Mutating a minibinder against a Cerasicoccus STAS domain-containing protein

The target is a STAS domain-containing protein from Cerasicoccus.

Target sequence: MSTEHFTVQDLENGRLILLQGQLHAAACGSMNDDLLAVCEETDGPVTFDLGGVSFVASSFLRTVLTVNRAKARDAGFAIINVQPEVKKVFKMAGLWDALGMSKTN

Starting binder: SEADKYPSIIGFAIALVKYLYKNGLISKKEAKKLLNMIDNADENFFKEMRKVIKRLTEEDKRELEREFPYQMKDFFPVLEMLEELEN

In silico complex, binder last:
């Protein structure tokens, strides 16, 4: 599945989701249901690759927390390739260590 | 554009601290501490901001919500959810 803001790569065990662009509130509103759906379609781990993401709004953080609650205890959830300004956002929100991003970035 | 009227989380954090200081709701020392936390990406920044907001009068809170209507409605519920997760 591919949209303006993400592409899904099926892996042998799970999914890699490559996000891109500026994930402002409007972008999150248009993509959120589709993003959650592709995370739910696999019983395996989900990885978000933020290498193409230059900006995140607070609504994106909410989506990340929803996916984390669904996946982290069972199959796994990881976030990789975070750009410096976006890292600063996750750190200020108290999520950098809580989401294991210090170990995957 | 319409998308640009919602600043980044960092831009919002800076604007919020400046607003509180300009309106006499935090001291110069407190404002300097909070801005330093932003510069250092301190994980406790929004927890500390939430404490500041909780001590405001209802009138001050209403004016704050008028200044940052979308950010206050969207952002602080996310931080509340995070605090519950860490406990």

All structures and binding effects here come from computation, with nothing measured.

Step 1. With E43K and V78Y, the predicted grip on the target neither tightens nor loosens. The binder's loop residue Glu43 sits against target Lys91 and near the like-charged Asp97; lysine removes that repulsion but only grazes the surface. In binder helix 5, Tyr78 keeps valine's contact with target Arg62 and adds Ser58 and Leu61, while the binder's Ile9 and Leu82 lose hydrophobic contacts. Gains and losses may cancel, and the starting design remains the template.

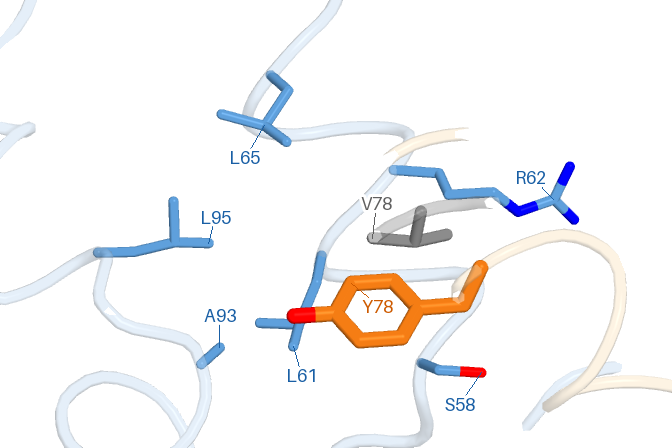
V78Y near target Ser58, Leu61 and Arg62, with the old side chain in gray, the new one in orange and target residues in blue. The close-ups each come from a single predicted structure, whose polar contacts are dashed; only those that persist from model to model count as bonds in the text.

Step 2. For this binder, I9M with L85M is predicted to help binding greatly. In helix 1, Met9 keeps isoleucine's contacts with target Ser58 and Val89, gives up Leu61, and forms a backbone-to-backbone hydrogen bond with Val56. In helix 5, Leu85 only brushes target Leu65, whereas Met85 rests on Leu95. The binder's Phe46 and Val78 now reach target Leu61, and Phe46 hydrogen-bonds to Met92 through their backbones. Flexible, unbranched methionines may let the surfaces settle together, though neither can take sole credit. This variant becomes the template.

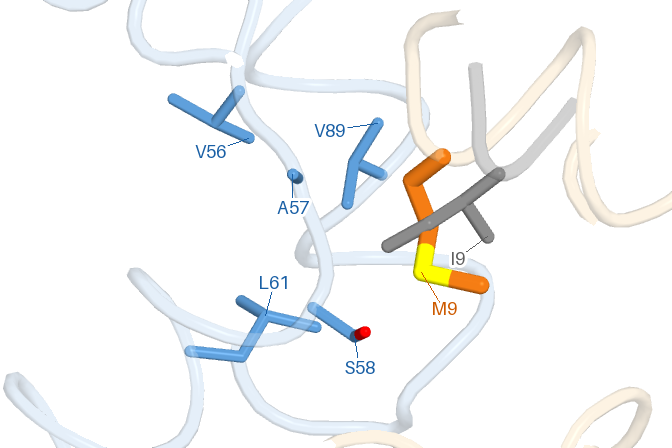
I9M with target Val56, Ala57, Ser58, Leu61 and Val89.

Step 3. For the F45M and F46W variant, predicted affinity relative to the template falls sharply. Both phenylalanines lie in binder helix 3, against target Met92. Met45 hardly reaches that residue, and Trp46 keeps the contact but loses Leu61, Ala93 and the backbone hydrogen bond. The bond from the binder's Met9 to target Val56 also goes. A larger ring beside a less rigid neighbor may fit this hydrophobic patch poorly. Both mutations are dropped.

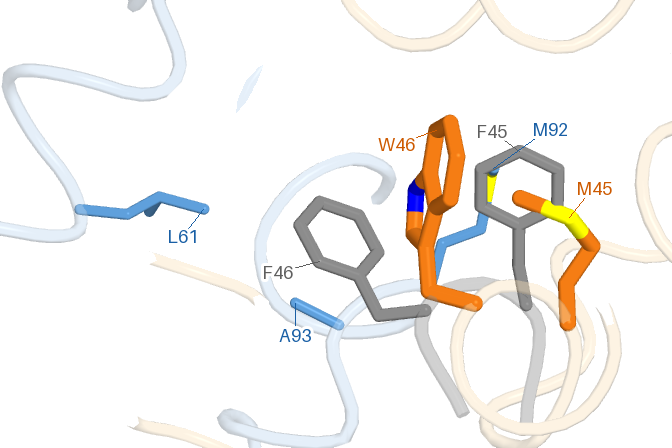
F45M and F46W with target Leu61, Met92 and Ala93.

Step 4. Next to the template, the D39N and F75Q variant is expected to bind much worse. Asp39 in binder helix 2 lies at the fringe of target Lys88, and Phe75 in helix 5 at the fringe of Ser58. The variant cannot be placed reliably on the target, which such faint contacts do not explain. Losing a negative charge near lysine could matter, as could losing a ring that supports the binder's fold. The template stays.

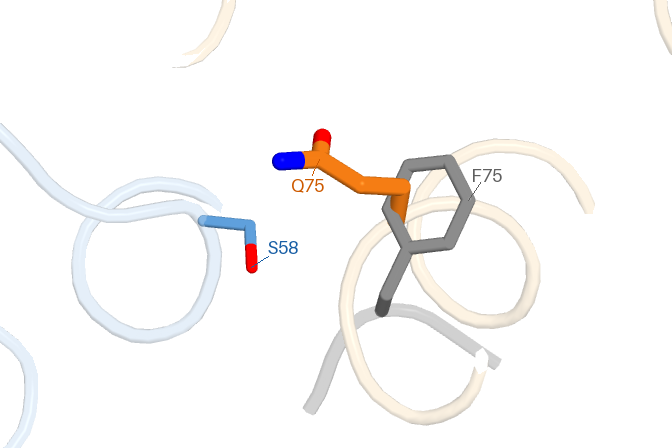
F75Q beside target Ser58.

Step 5. With S8T and F46W, the modelled grip loosens drastically. In the template, the binder's loop residue Ser8 lies against target Phe55, and Phe46 covers Leu61, Met92 and Ala93. The variant finds no dependable binding position. Tryptophan at 46 has now accompanied two large losses, suggesting it is too bulky there, but threonine's extra methyl could also crowd the target. Neither is kept.

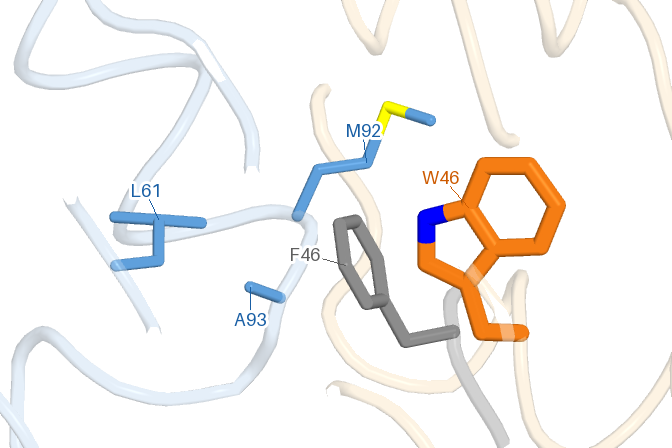
F46W with target Leu61, Met92 and Ala93.

Step 6. F45L with F75W is predicted to hinder binding severely. The binder's Leu45 still meets target Met92, and Trp75 turns a glancing contact with Ser58 into a closer one with a backbone hydrogen bond. However, binder Met9 loses its bond to target Val56, Ile10 leaves Val89, and Phe46 leaves Leu61. The changed side chains may shift the helices, buying local contact at the expense of the wider fit. The template is unchanged.

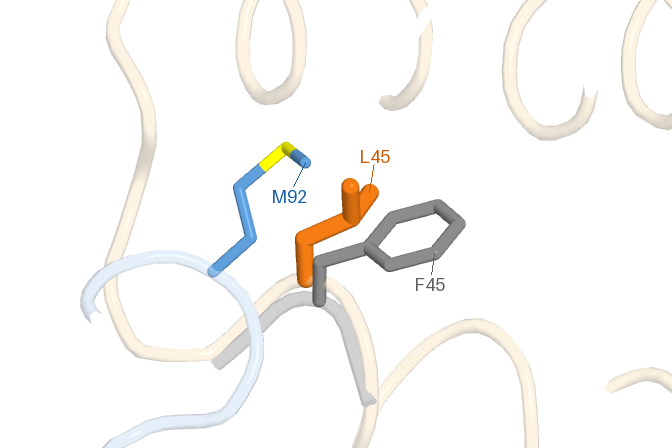
F45L beside target Met92.

Step 7. For the Y70I and D74E variant, computed affinity drops far below the template's. Binder loop position 70 makes no stable target contact with either side chain. Asp74, in helix 5, sits against target Ser58 and Ser59 and forms a salt bridge with Arg62, whereas Glu74 merely skims Ala25 and Ala57. The backbone bonds to target Val56 and Met92 disappear too. The longer acid may be misplaced, or Tyr70 may help shape the binder. Both mutations are discarded.

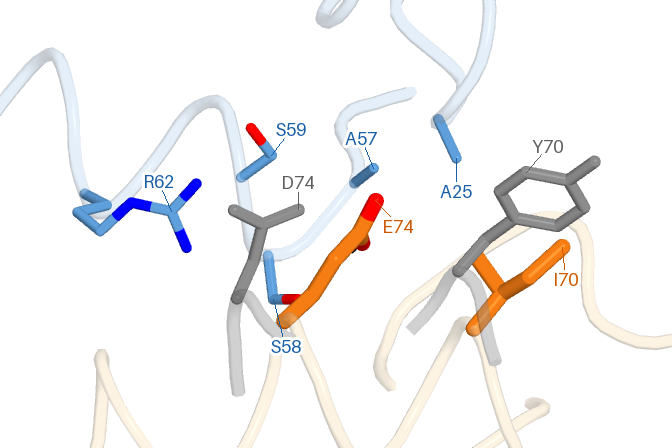
Y70I and D74E with target Ala25, Ala57, Ser58, Ser59 and Arg62.

Step 8. Compared with the template, the E43W and K73Y variant is predicted to bind far worse. The binder's Glu43 is near target Asp97, and Lys73 just reaches Arg62. Both mutations remove a charge from beside a like charge, yet the complex no longer takes a well-defined arrangement. The old contacts give no clear reason, though large rings may be hard to accommodate at these edges. The template stands.

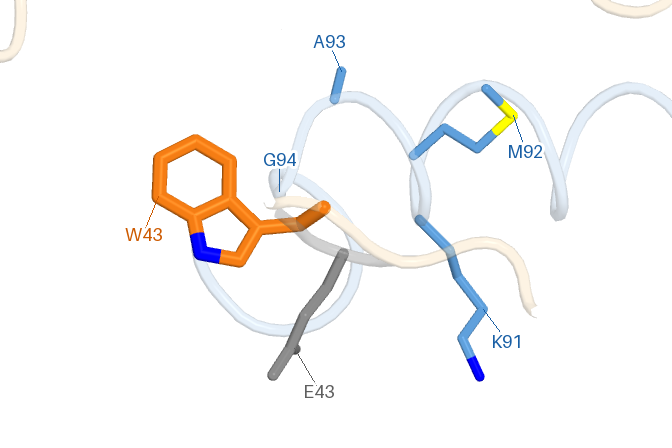
E43W with target Lys91, Met92, Ala93 and Gly94.

Step 9. With I10V and A41G, the expected grip is about unchanged. Ile10 in binder helix 1 leans on target Lys88, Val89 and Met92, which the shorter valine touches only lightly. In the loop after helix 2, Gly41 likewise trades alanine's contact with target Lys88 for faint ones, while the binder's Leu82 regains target Ala93. A little trimming seems tolerated here, but the pair is not adopted.

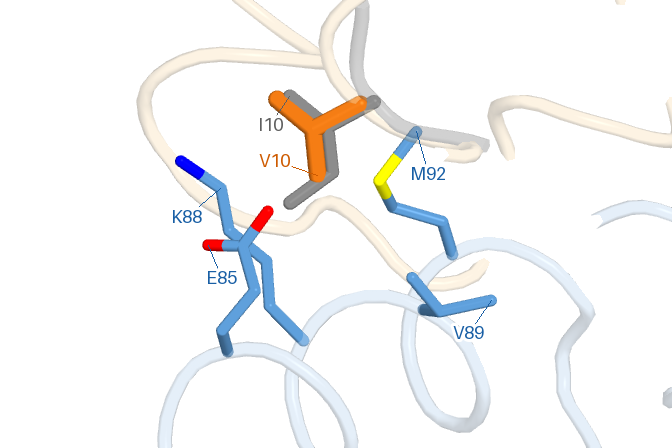
I10V with target Glu85, Lys88, Val89 and Met92.

Step 10. I10W with A41Q, at the same binder positions, is predicted to hinder binding badly. Trp10 keeps target Lys88 and Met92 but loses Val89. Gln41 adds Met92 to its Lys88 contact, and the binder's Asp4 reaches target His24. These contacts do not account for so large a loss. Since smaller residues were tolerated, crowding against this target helix is a reasonable guess. The template is retained.

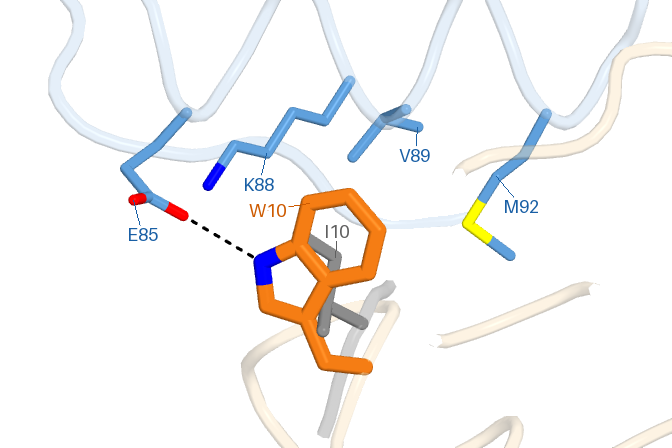
I10W with target Glu85, Lys88, Val89 and Met92.

Step 11. For the Y6H and E43A variant, predicted affinity stays roughly level. Binder loop residue Tyr6 has no lasting contact, while His6 meets target His24 and Ala26. Ala43 removes the repulsion with target Asp97 and sits loosely by the stretch from Lys91 to Gly94. As in step 1, losing that acid brings no net gain, so the charge conflict is probably minor. Neither mutation is carried forward.

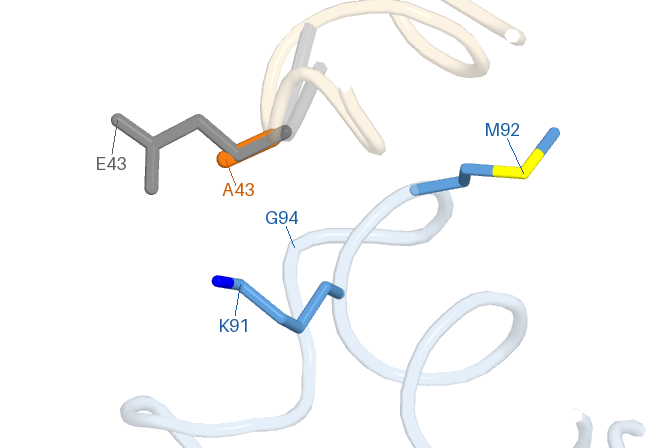
E43A with target Lys91, Met92 and Gly94.

Step 12. Next to the template, the M9L and F46V variant binds worse in the prediction. The binder's Leu9 retains the backbone bond to target Val56 and the contact with Val89, but loses Ser58. Val46 retains its backbone bond to target Met92 and still meets Ala93, but no longer presses against Leu61 or Met92. With both bonds intact, the loss likely reflects side chains that fill the space less well. The template stays.

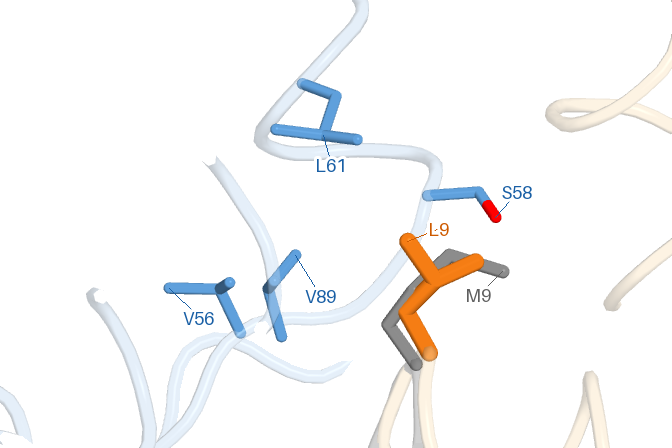
M9L with target Val56, Ser58, Leu61 and Val89.

Step 13. With A41G and P77F, the predicted grip tightens. The binder's Gly41 again makes only light contact around target Lys88. In helix 5, Phe77 lies against target Arg62 as proline did, but an aromatic face suits arginine's flat, charged group, and removing proline may let the helix relax. The binder's Met9 and Gln71 also gain target Ala57, and Gln71 hydrogen-bonds to the Ser58 backbone. Step 9 hints that Phe77 matters more than Gly41, without isolating it. Both mutations enter the template.

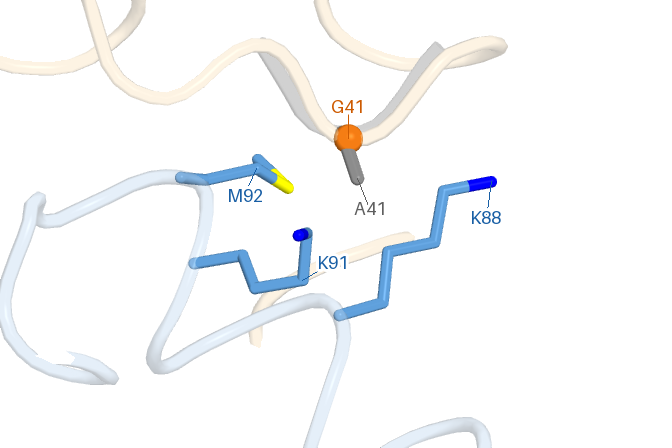
A41G with target Lys88, Lys91 and Met92.

Step 14. For this binder, G41D with D74E is expected to hinder binding heavily. Asp41 moves up against target Lys88, but the backbones of binder Ile38 and Asp39 lose their hydrogen bonds to that lysine, and Ile10 loses target Glu85. Glu74 this time preserves aspartate's contacts, including the salt bridge to target Arg62, so a broken bridge cannot explain both D74E results. Disturbance around target Lys88 is a plausible cause here. Neither mutation is kept.

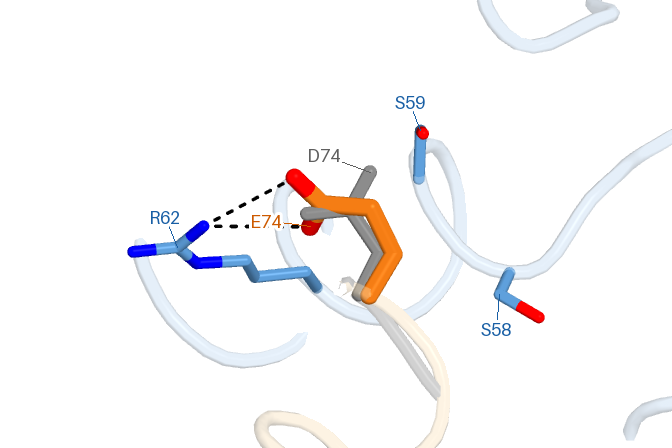
D74E with target Ser58, Ser59 and Arg62.

Step 15. For the S8R and F12Y variant, modelled affinity falls far below the template's. The binder's Ser8 rests against target Phe55, and Phe12 in helix 1 only skirts Ser58. No trustworthy complex emerges, so there are no new contacts to read. Arginine may be too large for the serine's spot, or tyrosine's hydroxyl may disturb the binder's own packing. The template is unchanged.

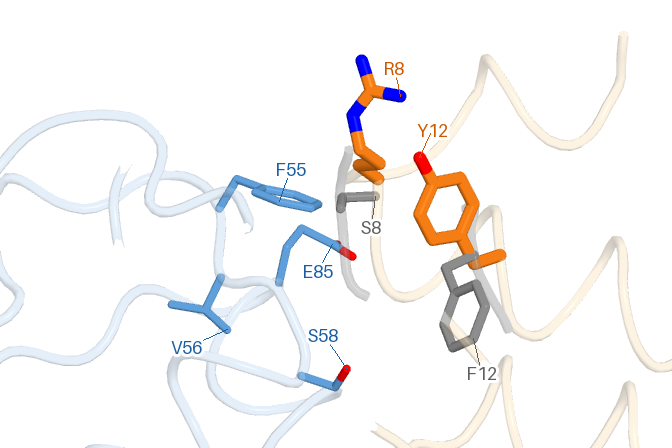
S8R and F12Y with target Phe55, Val56, Ser58 and Glu85.

Step 16. Relative to the template, the V78K and L82A variant is predicted to bind much worse. In binder helix 5, Val78 covers target Leu61 and Arg62, and Leu82 covers Leu65 and Leu95. The variant's placement on the target becomes uncertain. Lysine would put a positive charge beside an arginine and a leucine, while alanine would leave hydrophobic surface uncovered; either could be responsible. Both are rejected.

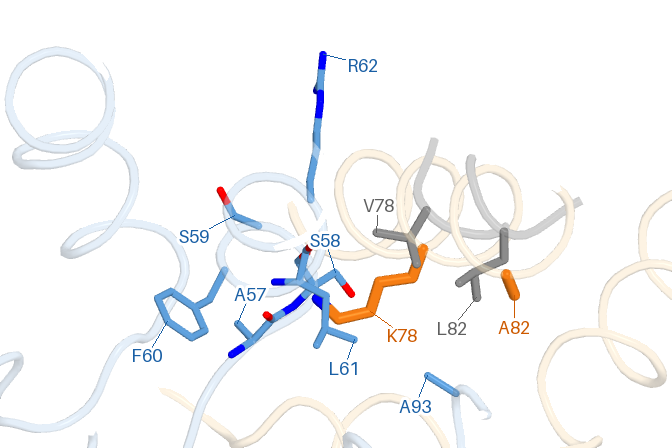
V78K and L82A, laid onto the earlier design's pose, with target residues including Ser58, Leu61, Arg62 and Ala93.

Step 17. With Y70E and L82R, the computed grip loosens greatly. The binder's Tyr70 grazes target Ala25, and glutamate loses even that. Arg82 abandons target Leu65 and Leu95 for Gly94, as might be expected of a charged residue facing leucines. Binder Asp74 gains hydrogen bonds to target Ser58 and Ser59, but Met9 loses Ala57, Ile10 loses Met92, and Ile38 loses its bond to Lys88. The template stays as it is.

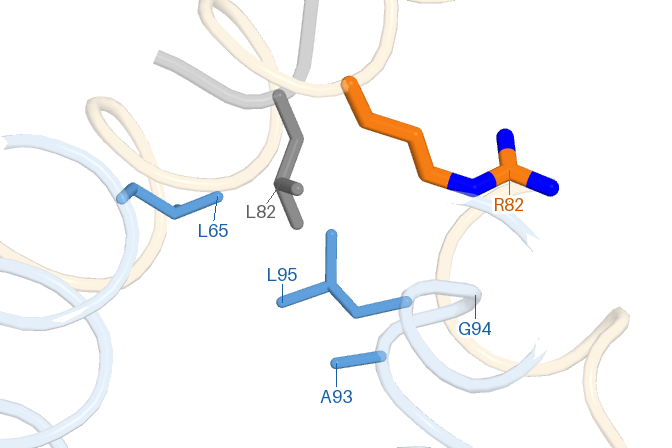
L82R with target Leu65, Ala93, Gly94 and Leu95.

The best design overall is the template from step 13, carrying I9M, A41G, P77F and L85M. It is predicted to bind far better than the starting design, with a confidently modelled interface.

Final binder: SEADKYPSMIGFAIALVKYLYKNGLISKKEAKKLLNMIDNGDENFFKEMRKVIKRLTEEDKRELEREFPYQMKDFFFVLEMLEEMEN

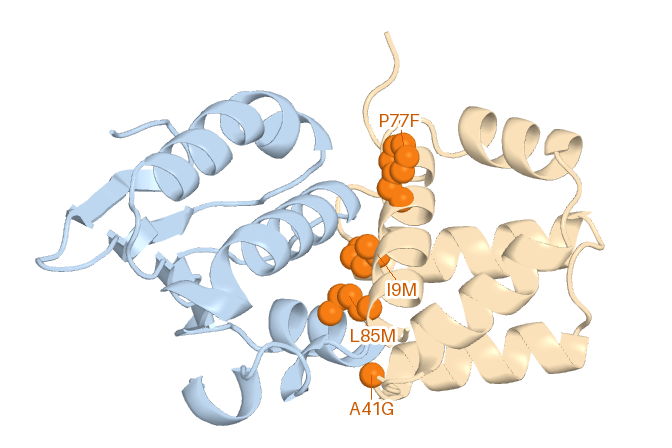
The whole final complex, with the target in pale blue, the binder in pale orange and side chains that differ from the start as orange spheres.

The predictions favor a binder that covers the target's hydrophobic surface with well-fitted nonpolar side chains. Binder Met9 and Ile10 meet target Val89, Phe45 and Phe46 meet Met92, and Phe46 also reaches Leu61 and Ala93. Along helix 5, binder Val78, Met81, Leu82 and Met85 cover target Leu61, Leu65 and Leu95. Backbone hydrogen bonds to target Val56, Met92 and Lys88 accompany this fit.

Around that core, the favored design offers target Arg62 an aspartate at binder position 74 and an aromatic ring at 77. Binder Gln71 hydrogen-bonds to target Ser58, and Glu84 pairs with Arg69. Small residues appear to suit binder positions 8 and 41, while 43 tolerates lysine or alanine.

Because mutations came in pairs, the cautions are inferences. The predictions disfavor variants with tryptophan at binder positions 10, 43 or 46, valine at 46, glutamate at 74, a positive charge at 78 or 82, or alanine at 82. Replacements of binder Phe45, Tyr70 and Phe75 also appear only in much poorer variants. An extra contact at the edge seems worth little unless the central fit survives.